Designing a minibinder against a glycosyltransferase 61 domain

The binder covered a largely helical surface of the glycosyltransferase 61 catalytic domain-containing protein from Gloeocapsopsis dulcis, where exposed hydrophobic side chains lie among polar ones. All structures and outcomes here are computed predictions, and none has been checked in the laboratory.

Target sequence: MFISRRKAGGRRIINENAVIATLAKFGFVSYVLEDMNLADEVKLFSQAKIVIAPHGAGLTNIIFSQNLTLIELFGLSVSPCFANLARGLGFQYGYLQCQSPHTALRYHDSDMIVDTIQLNKLLVQMLTSS

Starting binder, 75 residues: MKKKKFIINDEDVEITLYKDPKDKNTVIMEVKLKDGEIFKAKIPKKLLPSLEQIVDEFKSPELEEIYEEIKKLFN

Computed backbone of the complex, before any changes:
Amino acid sequence: MFISRRKAGGRRIINENAVIATLAKFGFVSYVLEDMNLADEVKLFSQAKIVIAPHGAGLTNIIFSQNLTLIELFGLSVSPCFANLARGLGFQYGYLQCQSPHTALRYHDSDMIVDTIQLNKLLVQMLTSS
Amino acid sequence: MKKKKFIINDEDVEITLYKDPKDKNTVIMEVKLKDGEIFKAKIPKKLLPSLEQIVDEFKSPELEEIYEEIKKLFN
Repeated sequence: MFISRRKAGGRRIINENAVIATLAKFGFVSYVLEDMNLADEVKLFSQAKIVIAPHGAGLTNIIFSQNLTLIELFGLSVSPCFANLARGLGFQYGYLQCQSPHTALRYHDSDMIVDTIQLNKLLVQMLTSS
Repeated sequence: MKKKKFIINDEDVEITLYKDPKDKNTVIMEVKLKDGEIFKAKIPKKLLPSLEQIVDEFKSPELEEIYEEIKKLFN
């Protein structure tokens, strides 16, 4: 699954449509967690095998997942908390630090421009090494 | 075995936290939905630092309450 933050206040993907199109080739479905209740989020993560997402609190839900592969997307600021959580749960973890249309004022909440070629390569690498 | 009920996001979701009877270093979190469906997460003690980082970064009152109850169960 791919998590969209298009309704969030930050850490959004500027080229989200290009990312969704790239991921659709692998059968990914996009979700906006703000549109879901807790029950639906828990069910979704309990069934997920691969999560691709911008950094965000919704990734705490991977505690309900089984044999997950997590790919985390960052802008300017990188945080280790979900890498540590995923690895502690025995999950596979990868990340991309993306370019941002940046301002220093938004360092921790920076939006990102995802390199879809790098994302495709990372996804293929992680799928073939499992 | 201690149980704690939570209401989260205006939803009647029952969250139960208890030590795994098979492993003293693991807490089980059960999420019971209104339809009676139950989802489980196993939270080994080694995850406490990761959960603390998440609570500190995002400042969610619900996550903080859950984290503190998990921490109490390991004491």

The binder's sheet and nearby loops lay over target L38, A39, V42, K43, S46, I63 and F64. Its second helix covered target H55 to A57 and the stretch from S79 to L89. Every change below is in the binder, and each mutant was compared with the parent sequence, the best design up to that point.

The first mutant was K34E/L63I. Loop residue K34 had no steady contact, and L63, in the third helix, grazed target T60. The model found binding about as likely as before, so the parent sequence stayed. The isoleucine packed on T60, while binder E11 lost a hydrogen bond to the backbone of target L38.

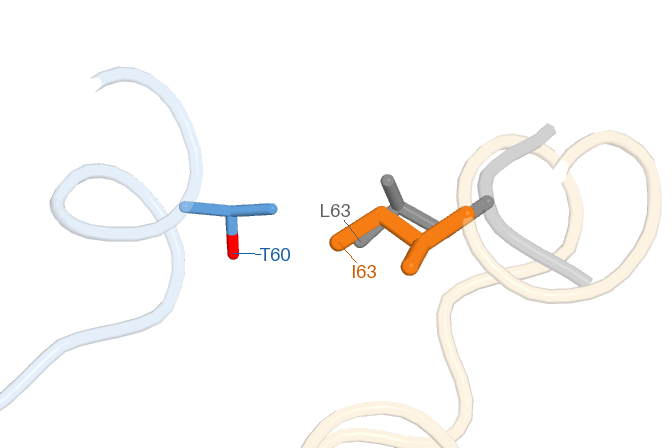
L63I beside target T60, with the old side chain in gray, the new one in orange and target residues in blue. Only one of the repeated predictions is pictured each time, with dashes for its possible hydrogen bonds; the discussion ignores those that don't recur across predictions.

N9P/K42R changed a loop residue with no steady contact and a third-strand lysine that brushed target L89. This mutant was more likely to bind, by the model, and became the parent sequence. R42 lightly touched target I63 and L89, P9 made no steady contact, and binder D35 lost its salt bridge to target K43. These contacts hardly explain the gain, though proline may have stiffened the loop.

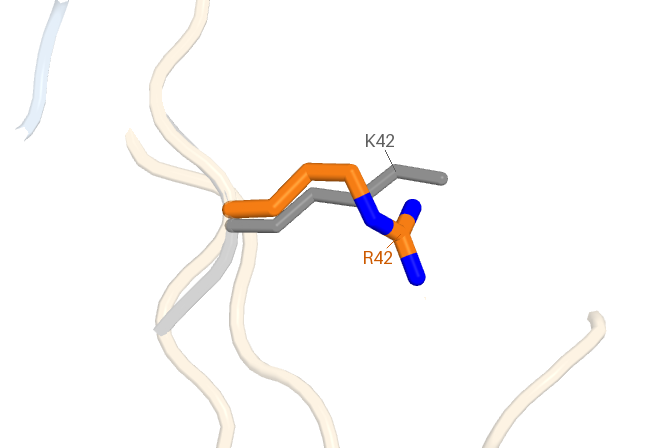
K42R, with no target residue near enough to draw.

In L17Y/S50A/E52K/I66M, only S50, on the second helix, had been in steady contact, resting against target N84 and L85. Predicted binding became more likely, and all four changes were carried forward. A50 kept both contacts, M66 grazed target T60 and I63, and Y17 and K52 stayed clear. Alanine favors helices and suits a leucine neighbor, but no change could be credited alone.

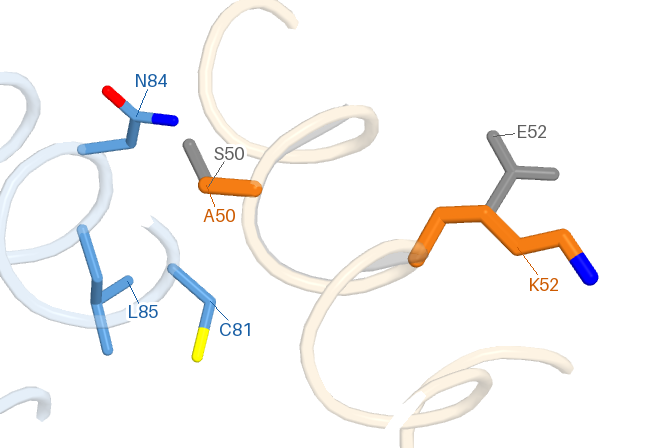
S50A and E52K, with target C81, N84 and L85.

F39L/L63I altered a third-strand phenylalanine lying on target V42, K43 and S46, and the leucine now packed against target T60. The predicted chance of binding hardly moved, and the parent sequence was retained. L39 held V42 and K43 but lost S46, and the isoleucine kept T60. The aromatic ring appeared dispensable.

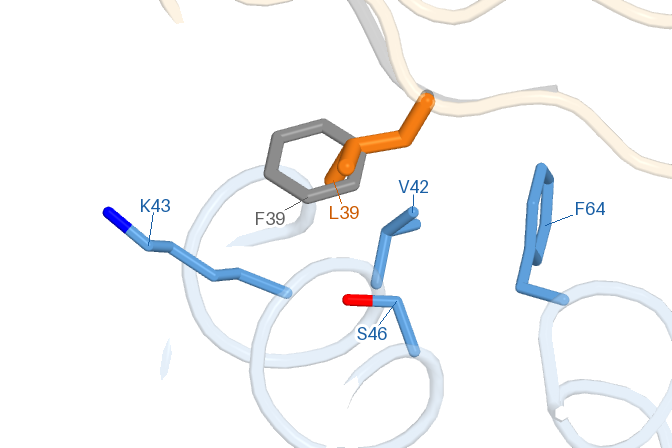
F39L with target V42, K43, S46 and F64.

K3M/A41E paired a change at K3, which had no steady contact, with one at A41, a third-strand residue against target I63 and F64. By the model, the mutant was less likely to bind, and it was dropped. M3 stayed clear. E41 kept F64 and hydrogen-bonded to target Q66, but lost target I63. Placing a charge against a hydrophobic patch probably cost more than the hydrogen bond returned.

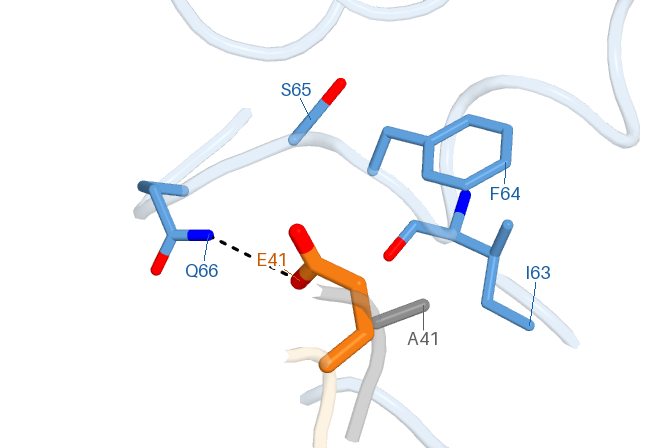
A41E with target I63, F64, S65 and Q66.

Next came F6R/F39L/K59G/M66Q. F6, in the first helix, lay on target L38, F39 covered target V42, K43 and S46, and M66 brushed target T60 and I63; K59 had no steady partner. The modelled likelihood of binding fell, and the changes were discarded. L39 kept all three contacts, but R6, G59 and Q66 made none that lasted. Lost hydrophobic cover or a looser loop could have contributed.

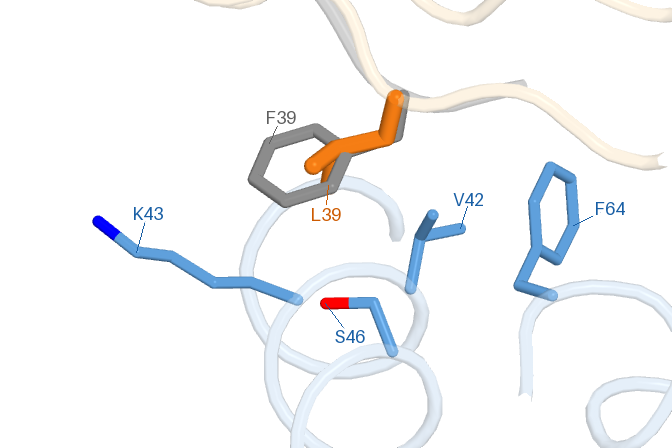
F39L with target V42, K43, S46 and F64.

F6R/L33F/L63I/M66Q again replaced the residues touching target L38, T60 and I63, along with second-strand L33, which rested on target A39. The model judged it less likely to bind than the parent sequence, which stayed. F33 reached target A39, V42 and K43, and the isoleucine held T60. However, R6 and Q66 had no steady contacts, and binder V31, F39 and A41 each lost one. The new ring may have displaced its neighbors.

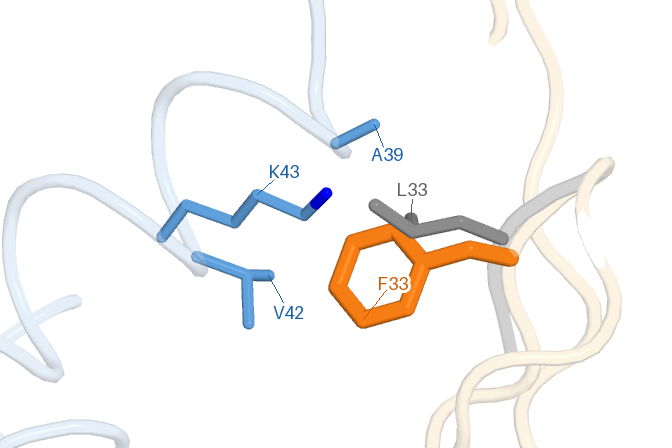
L33F with target A39, V42 and K43.

L51F/E65Q changed a second-helix leucine that just reached target L85 and a glutamate without steady contact. Binding was predicted to be about equally likely, so neither change was kept. F51 packed on target I63 and L85, and Q65 stayed clear. Binder I54 lost L85, so the ring may simply have traded one contact for another.

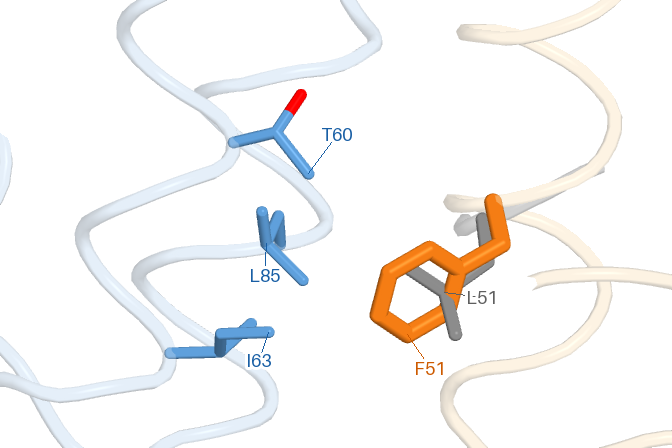
L51F with target T60, I63 and L85.

M29F/A41S/K46L/I54Y involved both the sheet and the second helix. M29 lay on target F64, A41 on target I63 and F64, and I54 on target C81, F82 and L85, while K46 skimmed target G88. This mutant was far less likely to bind, by the model, and was rejected. It could not be placed on the target with confidence, so its contacts were unknown. Two new rings and a hydroxyl may have disrupted close hydrophobic packing.

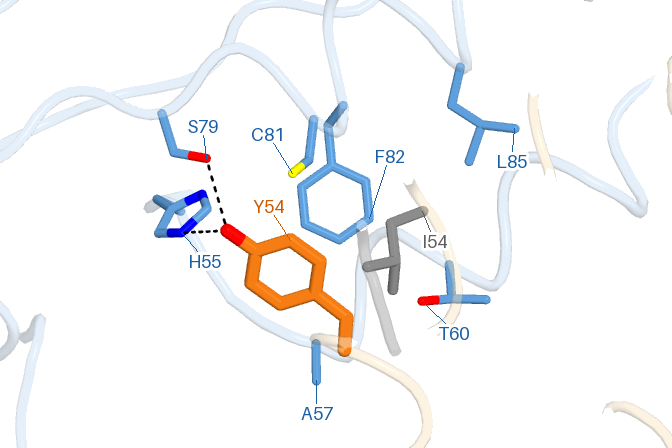
I54Y with target H55, A57, T60, S79, C81, F82 and L85.

In F6L/E11Q/M29F/L51A, the old F6 and M29 packed on target L38 and F64, respectively, while loop residue E11 grazed target N37 and L51 grazed target L85. Binding became less likely in the model, and the parent sequence stood. Q11 reached L38 and F29 kept F64, but L6 and A51 lost touch. Shortening two hydrophobic side chains was one possible cause.

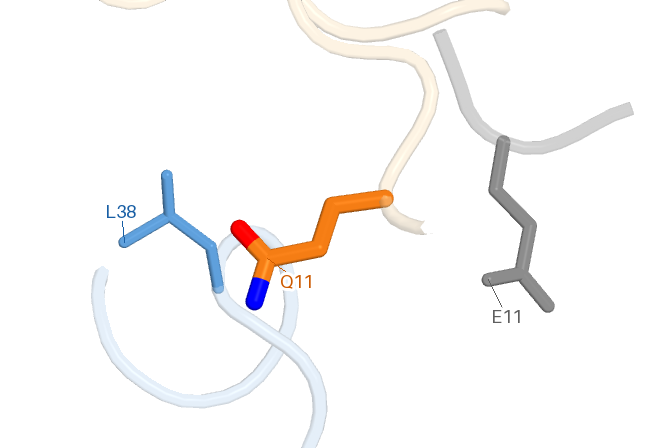
E11Q with target L38, the old binder overlaid on the new pose.

T16I/L63I combined a first-strand position lacking steady contact with the leucine on target T60. The model saw no real difference, and the mutant was not adopted. I16 stayed clear and binder I63 packed on T60, again suggesting that either leucine or isoleucine fitted there.

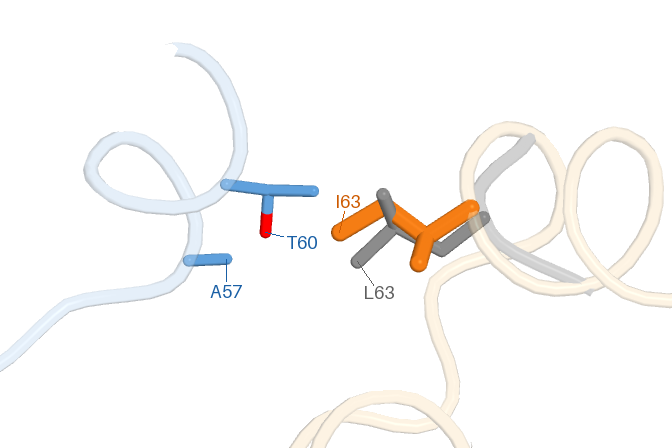
L63I with target A57 and T60.

F6R/F39L/M66R/E69D revisited F6 on target L38, F39 on target V42, K43 and S46, and M66 near target T60 and I63; E69 had no steady contact. It was about as likely to bind, by the model, as the parent sequence, which remained. R6 and D69 stayed clear, L39 held V42 and K43, and R66 brushed target L38, T60, N61 and I63. Losing F6 was therefore tolerable in this setting. The earlier F6R mutants both carried M66Q, hinting that position 66 preferred a longer side chain.

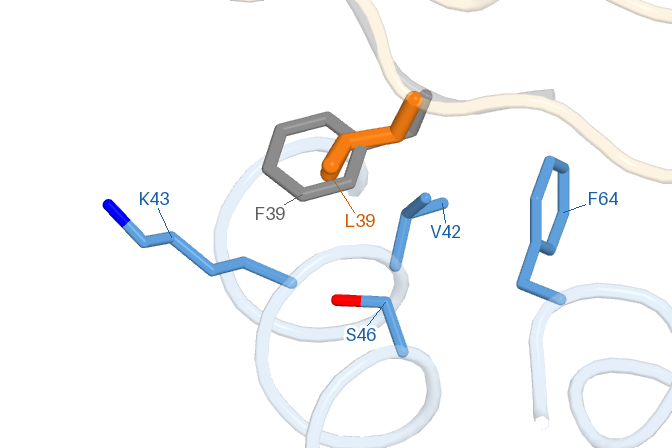
F39L with target V42, K43, S46 and F64.

K24P/E65Q changed a loop residue and a third-helix residue, neither in steady contact. The predicted likelihood of binding held level, and both changes were set aside. P24 and Q65 also stayed off the target, which probably explained the lack of effect.

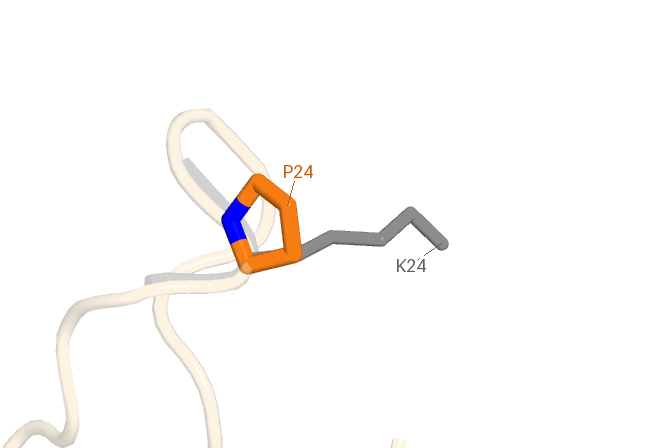
K24P, with no target residue within drawing range.

E11R/L51Y replaced two residues that only skimmed the target, at N37 and L85 respectively. The model rated binding less likely, leaving the parent sequence in place. R11 packed on target N37 and L38, Y51 lay against target T60, and binder L47 lost target L85. Since phenylalanine had been tolerated at 51, suspicion fell on the added hydroxyl or the charge reversal at 11.

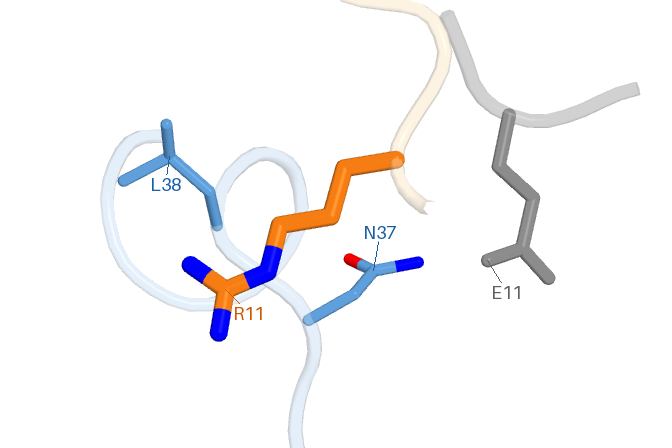
E11R with target N37 and L38, the old binder superposed on the new pose.

V31I/F39L altered second-strand V31, on target F64, and F39, on target V42, K43 and S46. Neither more nor less likely to bind in the model, this mutant was not kept. I31 touched both V42 and F64, while L39 gave up S46. This part of the sheet seemed to accept modest hydrophobic exchanges.

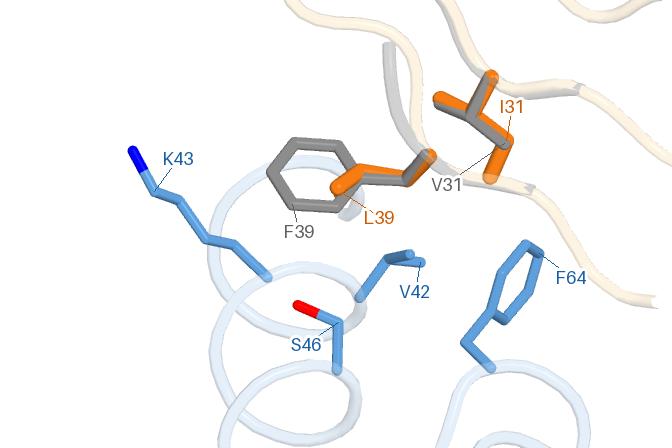
F39L and V31I with target V42, K43, S46 and F64.

F39M/A41P changed the same phenylalanine and the alanine against target I63 and F64. The computed chance of binding declined, and the parent sequence stayed. M39 preserved all three contacts, whereas P41 kept only F64. Proline lacks the backbone NH used in strand pairing, making it the likelier cause.

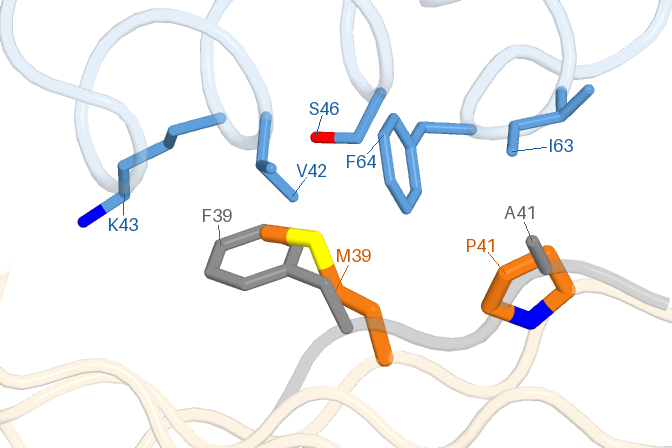
F39M and A41P with target V42, K43, S46, I63 and F64.

L33H/K46P replaced the leucine on target A39 and the lysine skimming target G88. By the model, binding was roughly as likely as before, and nothing was carried forward. H33 still lay on A39, while P46 had no steady contact. Neither original side chain appeared essential.

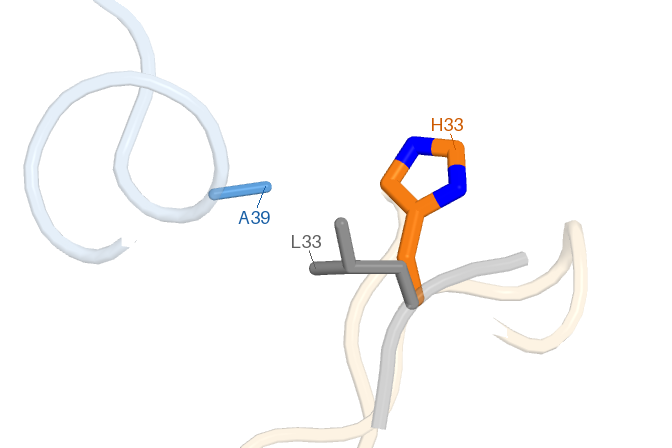
L33H with target A39.

In R42Y/I54Y, the old arginine lightly touched target I63 and L89, and the isoleucine sat against target C81, F82 and L85. The mutant was predicted less likely to bind and was discarded. Y42 kept the same light contacts. Y54 packed on target A57, T60, C81 and F82 and hydrogen-bonded to the A57 backbone, but left L85, while binder L63 lost T60. Despite its added contacts, tyrosine may have been too bulky there.

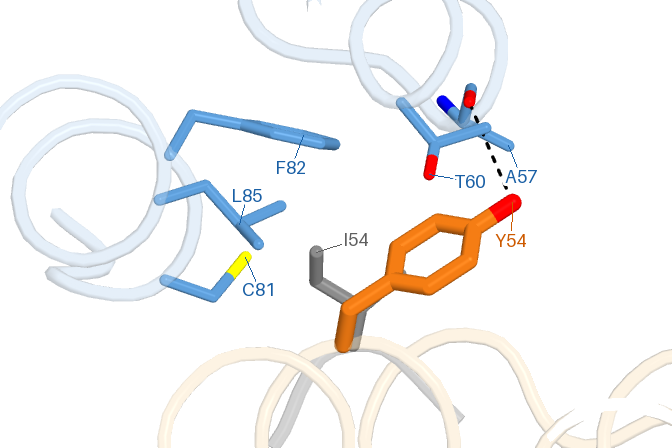
I54Y with target A57, T60, C81, F82 and L85.

M29I/L33M/K40R/I54F changed M29 on target F64, L33 on target A39, K40 at the edge of F64, and I54 on target C81, F82 and L85. The model made this mutant much less likely to bind, and it was rejected. F54 kept the same partners, M33 added target V42 and K43, R40 still brushed F64, and I29 only grazed target I63 and F64. The contacts did little to explain so large a fall, though looser packing at 29 and a poorly fitting ring at 54 were plausible causes.

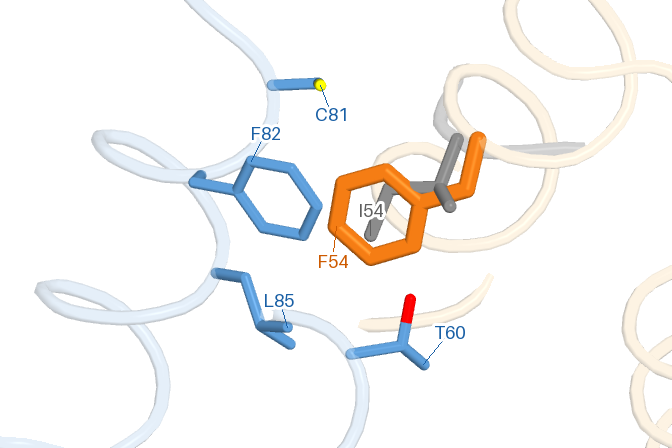
I54F with target T60, C81, F82 and L85.

The best design was thus the starting binder with N9P/L17Y/K42R/S50A/E52K/I66M. It was more likely to bind than the start, by the model, and its interface was predicted with confidence.

Final sequence: MKKKKFIIPDEDVEITYYKDPKDKNTVIMEVKLKDGEIFKARIPKKLLPALKQIVDEFKSPELEEMYEEIKKLFN

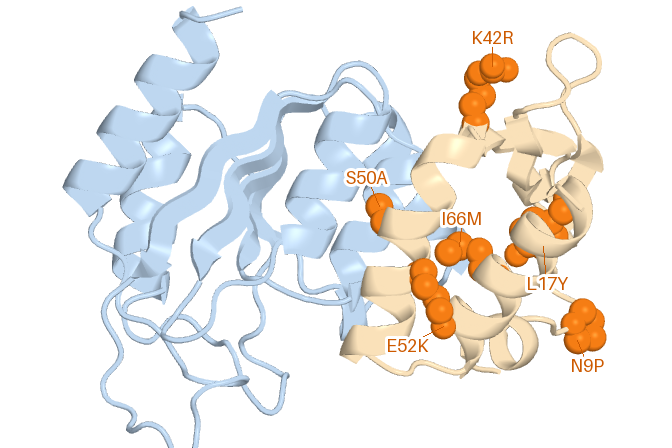
The whole final complex, with the target in pale blue, the binder in pale orange and side chains that differ from the start as orange spheres.

For this target, the predictions favored a closely fitted hydrophobic interface with polar contacts around it. On the sheet, binder M29, V31 and A41 covered target F64, with A41 also meeting target I63. Position 39 accepted phenylalanine or leucine against target V42 and K43, and binder E37 formed a salt bridge with K43. On the second helix, binder L47, A50 and I54 surrounded target L85, while binder F58 covered target H55, G56, A57 and F82. Binder Q53 hydrogen-bonded to target N84, and binder E57 to target H55 and S79. E37, L47, Q53, E57 and F58 were never varied, so their importance rested on contacts alone. Binder position 63 took leucine or isoleucine against target T60.

The predictions favored keeping alanine at binder position 41, isoleucine at 54, methionine at 29 and, more tentatively, glutamate at 11 and a long side chain at 66. They argued against polar residues or proline at 41 and aromatic rings at 54, although each of these came with other changes. Extra contacts alone did not reliably make predicted binding more likely.